# A minibinder against ribosomal RNA large subunit methyltransferase H

## The covered surface

The binder covers an exposed β-strand edge of ribosomal RNA large subunit methyltransferase H, together with the helix beside it. The strand offers backbone hydrogen bonds, the helix carries several charged side chains, and a small hydrophobic patch lies between them.

Target sequence: MHFFIISVGQMKEPFYLAAQEEYCKRLSRYAQVTIHEVADDPIPRGEKDRLYVKERQGERLLKKAPGCFSVAVDPRGKALSSEELASWMGEQFNSGRGDIAFFLGGTLGLPDFVLRQADYILSLSRLTFPHQLARVIVLEQLYRALRILNNEPYHY

Starting binder, 86 residues: HRTIDTDVNVDVSPDETYIDVRVDQYEDGERTTTWFYIDLEHPNENGTVAGGGYADLDNLLPNGIRIRLHIPLRRRRQRFHFRIHQ

Predicted structure:
Amino acid sequence: MHFFIISVGQMKEPFYLAAQEEYCKRLSRYAQVTIHEVADDPIPRGEKDRLYVKERQGERLLKKAPGCFSVAVDPRGKALSSEELASWMGEQFNSGRGDIAFFLGGTLGLPDFVLRQADYILSLSRLTFPHQLARVIVLEQLYRALRILNNEPYHY
Amino acid sequence: HRTIDTDVNVDVSPDETYIDVRVDQYEDGERTTTWFYIDLEHPNENGTVAGGGYADLDNLLPNGIRIRLHIPLRRRRQRFHFRIHQ
């Protein structure tokens, strides 16, 4: 079982790095975890230039795609409870899909063509999160789902 | 030719029952990080340990880079097989 997190920008804030490391270590007991960080860009002021930057970031993300089941993490996706996420992950693993890739955009979000190519679109919340925090949330929710699937204390 | 810089961080648990390994690889300024868990108490029957307590990570890295960790033997029974998560 292998989780790929494919994200725009390098995690640099010390508290986000500490959180990422903690949940990646916890996850590694159940699955291999790989994080691909593709290049970020300065945010332009013009809408046309922002669209261009967003699309280039999407191309970098897809270049790192491992050729397995893919999830786009985007507010336009389906929101799940932690129990629903765990059940959904269990179904993927029971169907022989041991590997899952999660795509996370930068500040500008994911371009439409990344959503169209993904096998599933997941929404973390109706709320908006900074992209570094969104990565930590994804990692924490993957760990929570594994605790649920293994009937281990964590989710009450 | 692409250049891949590789950094390895190894954390041995305080009770020496497992090892956490983080491998950072840099290609064209982009970082790929992979975490491994090595169970020192529950050896993998099919795991390969080179003589002297080595763990090979090369089959688990996305770009085929070969990494071998040297794991020090303890004076008590030190013979164990490593589990490398898939």

All structures and effects on binding described here are model predictions, not measurements.

The binder's third strand runs along this edge, with its Arg31, Thr33 and Trp35 pairing backbone to backbone with target Glu37, Ile35 and Val33. From its second strand, Asp20 and Arg22 form salt bridges to target Arg29 and Glu21 on the helix. Each step makes substitutions in the best design so far and is compared with it.

## Around the paired strand

On the matter of L60Q, predicted binding is essentially unaffected. Leu60, on the binder's fifth strand, only grazes target Gln32, whereas glutamine rests against it and adds a hydrogen bond involving the backbone. The extra contact brings no evident benefit, and leucine stays.

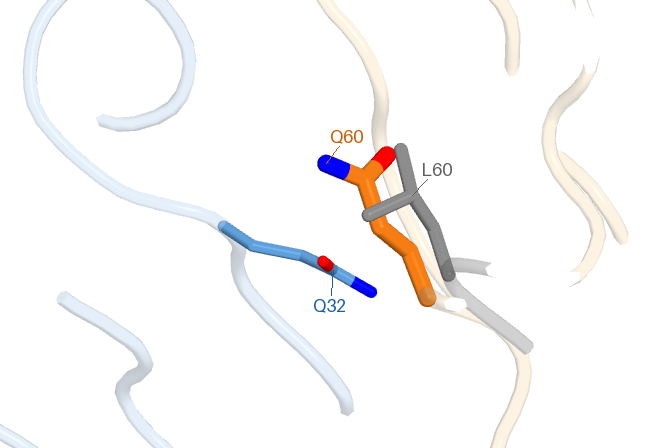
L60Q beside target Gln32, with the old side chain in gray, the new in orange and the target in blue. Each close-up shows one of several predicted models, with close polar atoms joined by dashes; the text follows the consensus of the predictions, so the two can differ.

Modelling F36H/H85T against the target places it above the best design so far. Binder residue 36 lightly brushes target Ser28 and Gln32 with either ring, and residue 85, on the seventh strand, has no lasting target contact in either form. The contacts do not explain the gain, and both substitutions are carried forward.

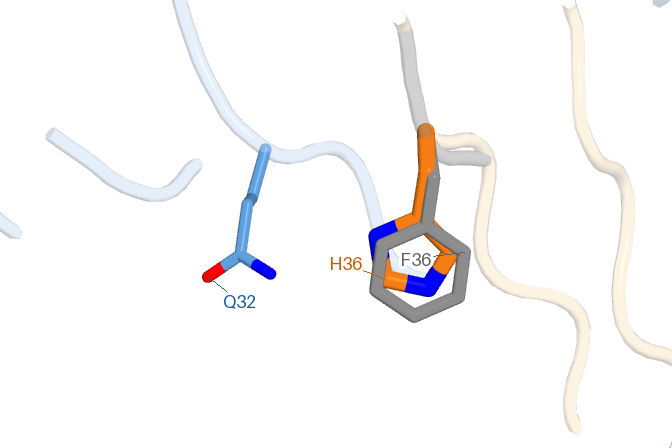
F36H beside target Gln32.

What Y18E/R31Y is predicted to do to binding is reduce it sharply. Binder Arg31 lies against target Gln10, hydrogen-bonds to the Met11 backbone and forms a salt bridge with Glu37. Tyrosine gives these up, keeping the backbone pairing and leaning on Glu37. Binder residue 18 loses its faint contact with target Arg29, and the links from binder Asp11 to target Lys25 and binder Glu30 to target Ala39 also disappear. Neither substitution can be blamed alone, and both are discarded.

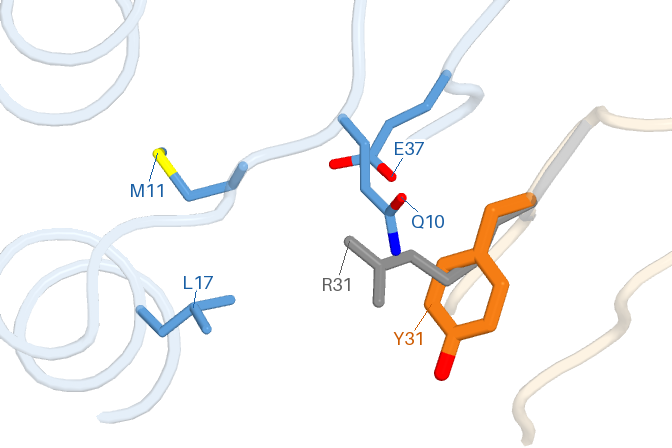
R31Y among target Gln10, Met11, Leu17 and Glu37.

Relative to the best design so far, R31G/R77K leaves the modelled association about the same and is not kept. Glycine retains only the backbone bond to target Glu37, while binder residue 77 makes no stable contact before or after. The arginine's side-chain contacts thus appear dispensable, so their loss alone probably does not account for the previous step.

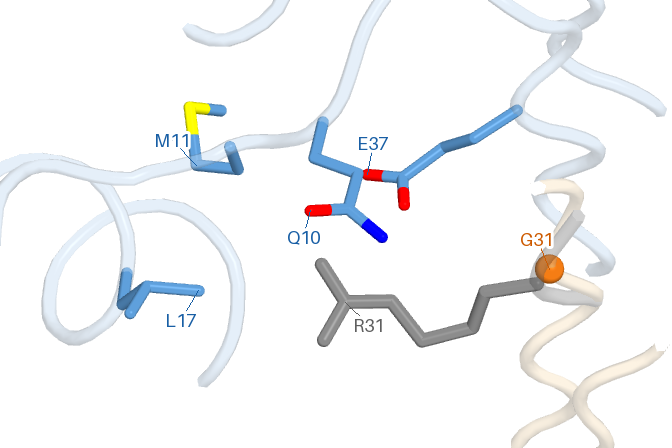
R31G among target Gln10, Met11, Leu17 and Glu37.

For predicted binding, T33I is inconsequential, and threonine stays. Both residues hold target Ile35 through the backbone. Both are also β-branched and well suited to a strand, which may be why they are interchangeable here.

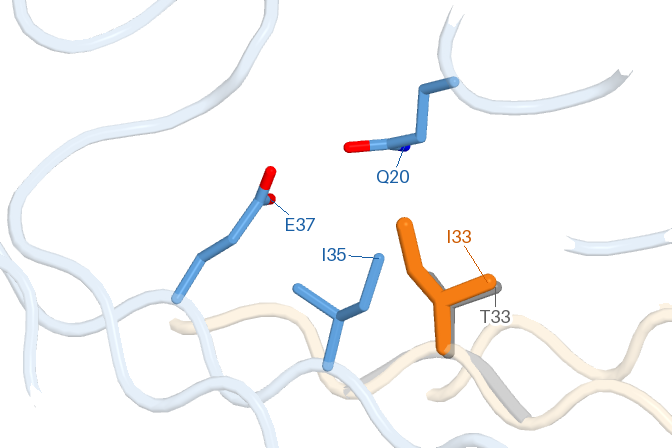
T33I near target Gln20, Ile35 and Glu37.

## Facing the helix

R22P/R31Y is computed to be strongly unfavorable and is dropped. Beforehand, binder Arg22 and Arg31 form salt bridges to target Glu21 and Glu37; afterwards, the binder cannot be placed reliably, so its contacts are unknown. Proline lacks an amide hydrogen and could disrupt the second strand, but Tyr31 has now appeared in two large declines and may also contribute.

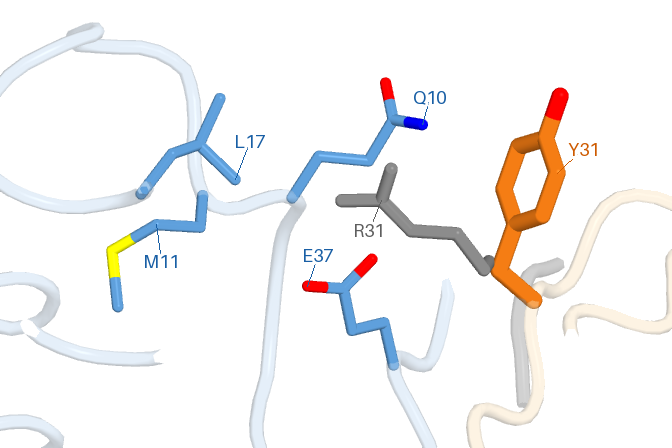
R31Y with target Gln10, Met11, Leu17 and Glu37.

As for Y18D, predicted binding hardly changes, and tyrosine is retained. Aspartate loses the slight contact with target Arg29, and the salt bridge from binder Asp11 to target Lys25 goes too. Tolerance of an acid here casts further suspicion on Tyr31 in Y18E/R31Y, although aspartate is an imperfect stand-in for glutamate.

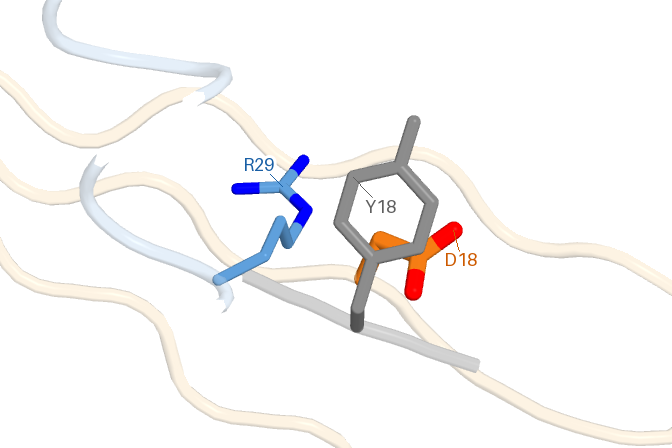
Y18D beside target Arg29.

Modelling puts R22A/R77K level with the best design so far, and it is not adopted. Alanine removes the salt bridge to target Glu21, and binder residue 77 again has no steady partner. Binder Trp35 trades target Gln20 and Ile35 for Glu21 and Lys25, while binder Asp11 comes near the like-charged Glu21. The bridge seems either unnecessary or offset by this repacking.

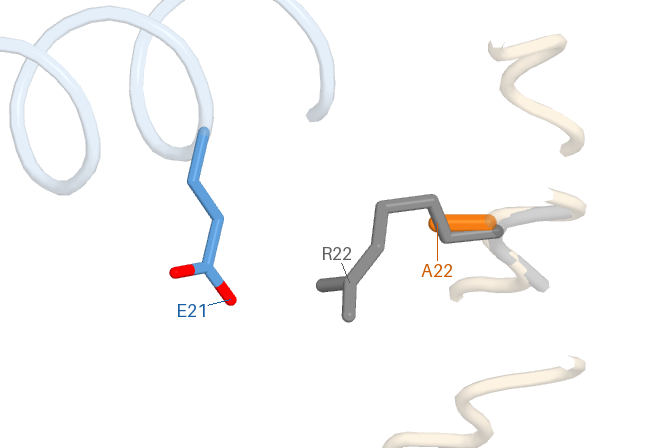
R22A beside target Glu21.

The expected effect of W35F/H70R on binding is to improve it. Phenylalanine keeps the backbone bond to target Val33 and the packing against Cys24, Val33 and Ile35, and touches Glu21 instead of Gln20. Nearby, binder Thr34 switches from hydrogen bonding to packing with target Thr34. The smaller ring may fit the hydrophobic patch better, but the step cannot separate this from an indirect effect of binder residue 70, on the sixth strand, which has no persistent target contact in either form. Both substitutions are carried forward.

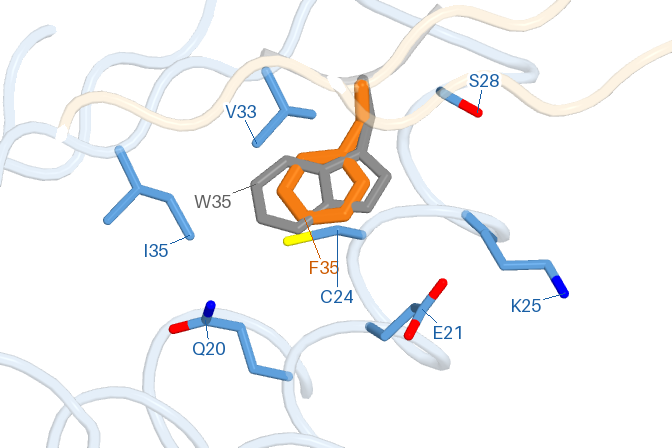
W35F among target Gln20, Glu21, Cys24, Val33 and Ile35.

## Along the strand edge

Compared with the best design so far, Y18W/T33F greatly weakens the predicted association and is discarded. Binder Tyr18 skims target Arg29 and binder Thr33 pairs with target Ile35, but the variant has no trustworthy placement for comparison. Since these positions separately accept aspartate and isoleucine, added aromatic bulk at one or both is a plausible cause.

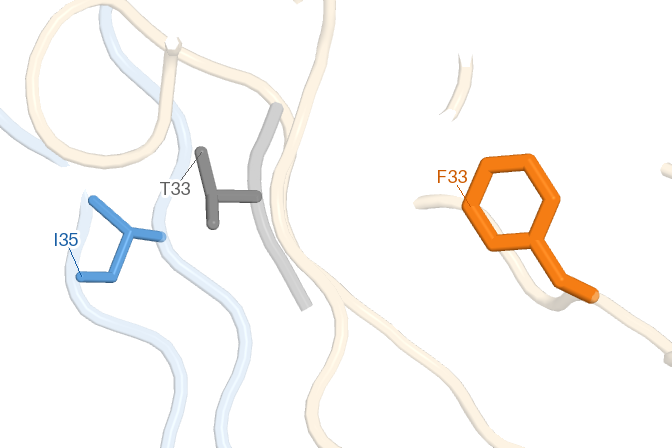
T33F near target Ile35, with the variant laid onto the earlier design's pose.

For modelled binding, T34I is very harmful, and threonine stays. Binder Thr34 sits against target Thr34, and with isoleucine no dependable complex emerges. Here a single substitution is responsible. Because isoleucine preserves β-branching, the likelier causes are its greater size or the missing hydroxyl, which can hydrogen-bond across the strands.

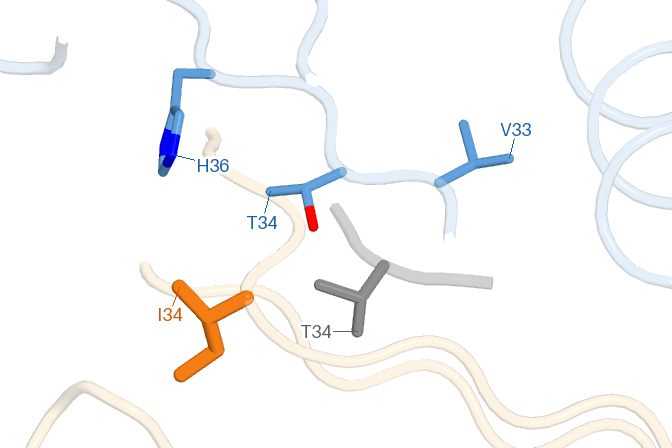
T34I near target Val33, Thr34 and His36, with the variant laid onto the earlier design's pose.

R31N/T32Q is predicted to be unfavorable and is not kept. Asparagine pairs with and rests on target Glu37 but loses the salt bridge and the contacts with Gln10 and Met11. Glutamine lies against target Thr34 and His36 without threonine's hydrogen bond to His36, while binder Thr34 reverts from packing to hydrogen bonding. Given that glycine is tolerated at binder position 31, the change at 32 is a reasonable suspect, though it is not isolated.

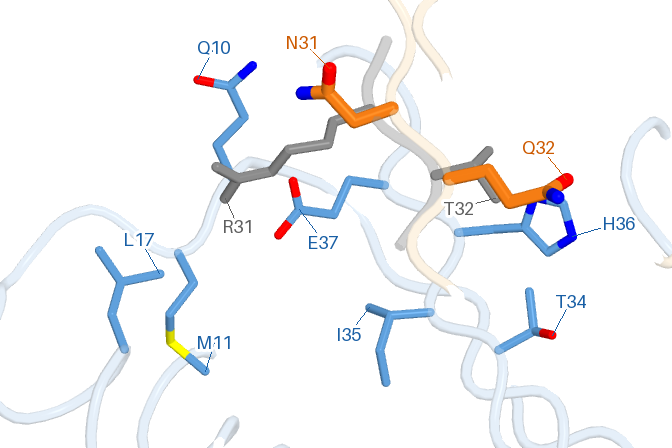
R31N/T32Q with target Gln10, Met11, Thr34, His36 and Glu37.

In the case of T32I/F35K, predicted binding suffers severely, and the pair is rejected. The binder shifts: its Ile32 leaves target His36 and only grazes Glu37 and Lys64, its Lys35 pairs with target Ile35 instead of Val33, and its Thr34 no longer rests on target Thr34. Removing a hydroxyl and replacing a ring with a charge at the hydrophobic patch could each unsettle the alignment of the strands.

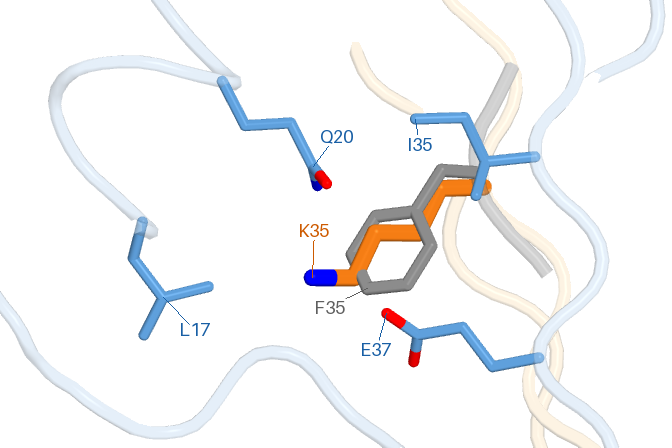
F35K near target Leu17, Gln20, Ile35 and Glu37, with the old binder laid onto the new pose.

The calculation places H36F above the best design so far, and it is carried forward. Histidine scarcely reaches target Ser28, whereas phenylalanine lies against Gln32. Binder Tyr18 also settles onto target Arg29, and binder Thr34 meets target Gln32 while exchanging its packing on target Thr34 for a hydrogen bond. The ring may help seat this end of the strand. This reversal suggests that the earlier F36H/H85T gain came from Thr85, or that the preference at position 36 depends on the intervening substitutions.

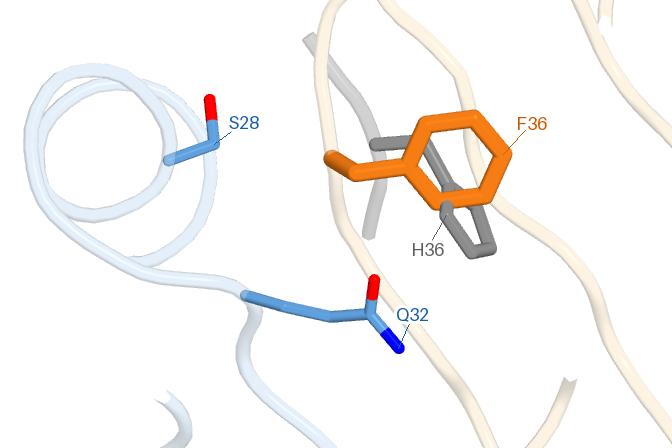
H36F beside target Ser28 and Gln32.

What F35W/N59L does to predicted binding is essentially nothing, so it is not adopted. Tryptophan keeps the backbone pairing and adds packing on target Lys25 and Val33 to that on Glu21 and Cys24. Leucine, on the fifth strand, loses asparagine's hydrogen bond to target Gln32, and binder Tyr18 and Pro62 lose their packing on target Arg29 and Phe4, respectively. Gains and losses may cancel, or both may be small.

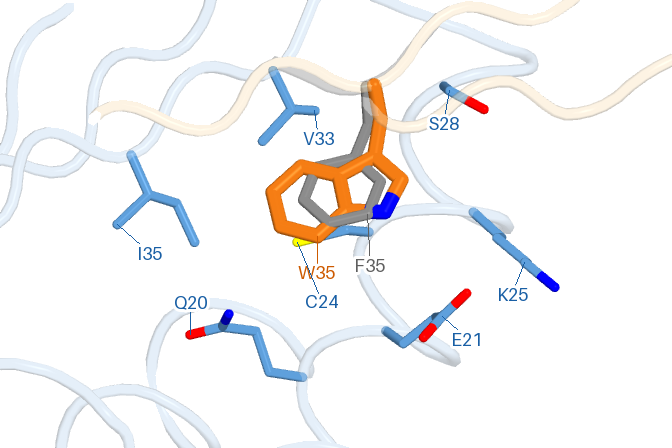
F35W among target Glu21, Cys24, Lys25 and Val33.

## The interface as a whole

The best design overall is the one produced by H36F, which differs from the start by W35F/H70R/H85T. It is predicted to bind far better than the starting design, and its interface is modelled with confidence.

Final sequence: HRTIDTDVNVDVSPDETYIDVRVDQYEDGERTTTFFYIDLEHPNENGTVAGGGYADLDNLLPNGIRIRLRIPLRRRRQRFHFRITQ

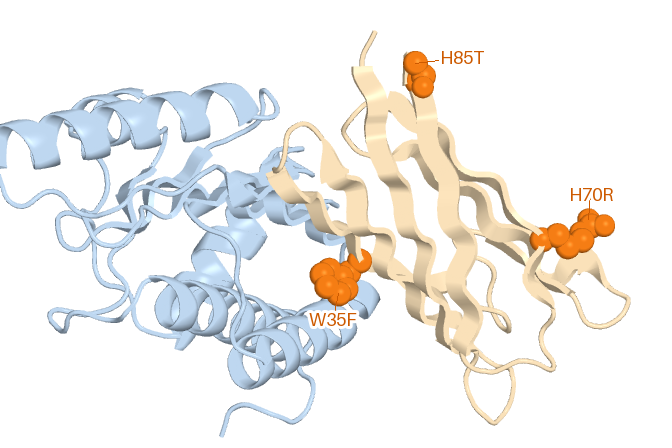
The final complex, with the target in pale blue, the binder in pale orange and the side chains of W35F/H70R/H85T as orange spheres.

The predictions favor a binder strand whose positions 31, 33 and 35 pair through the backbone with target Glu37, Ile35 and Val33. They favor an aromatic ring at binder position 35 over target Cys24, with phenylalanine in the best design and tryptophan also workable, and phenylalanine at 36 against target Gln32. Threonine is strongly preferred to isoleucine at binder position 34, and is probably useful at 32, where it hydrogen-bonds to target His36.

Binder Asp20, Glu30 and Tyr37 also contact the target but are never varied, so their importance is untested. Binder positions 18, 22 and 31 tolerate small replacements despite losing contacts. Besides isoleucine at 34, the predictions caution against proline at 22, tyrosine at 31, larger residues at 32, lysine at 35, and bulkier aromatics at 18 and 33, although each of these is seen only alongside another substitution.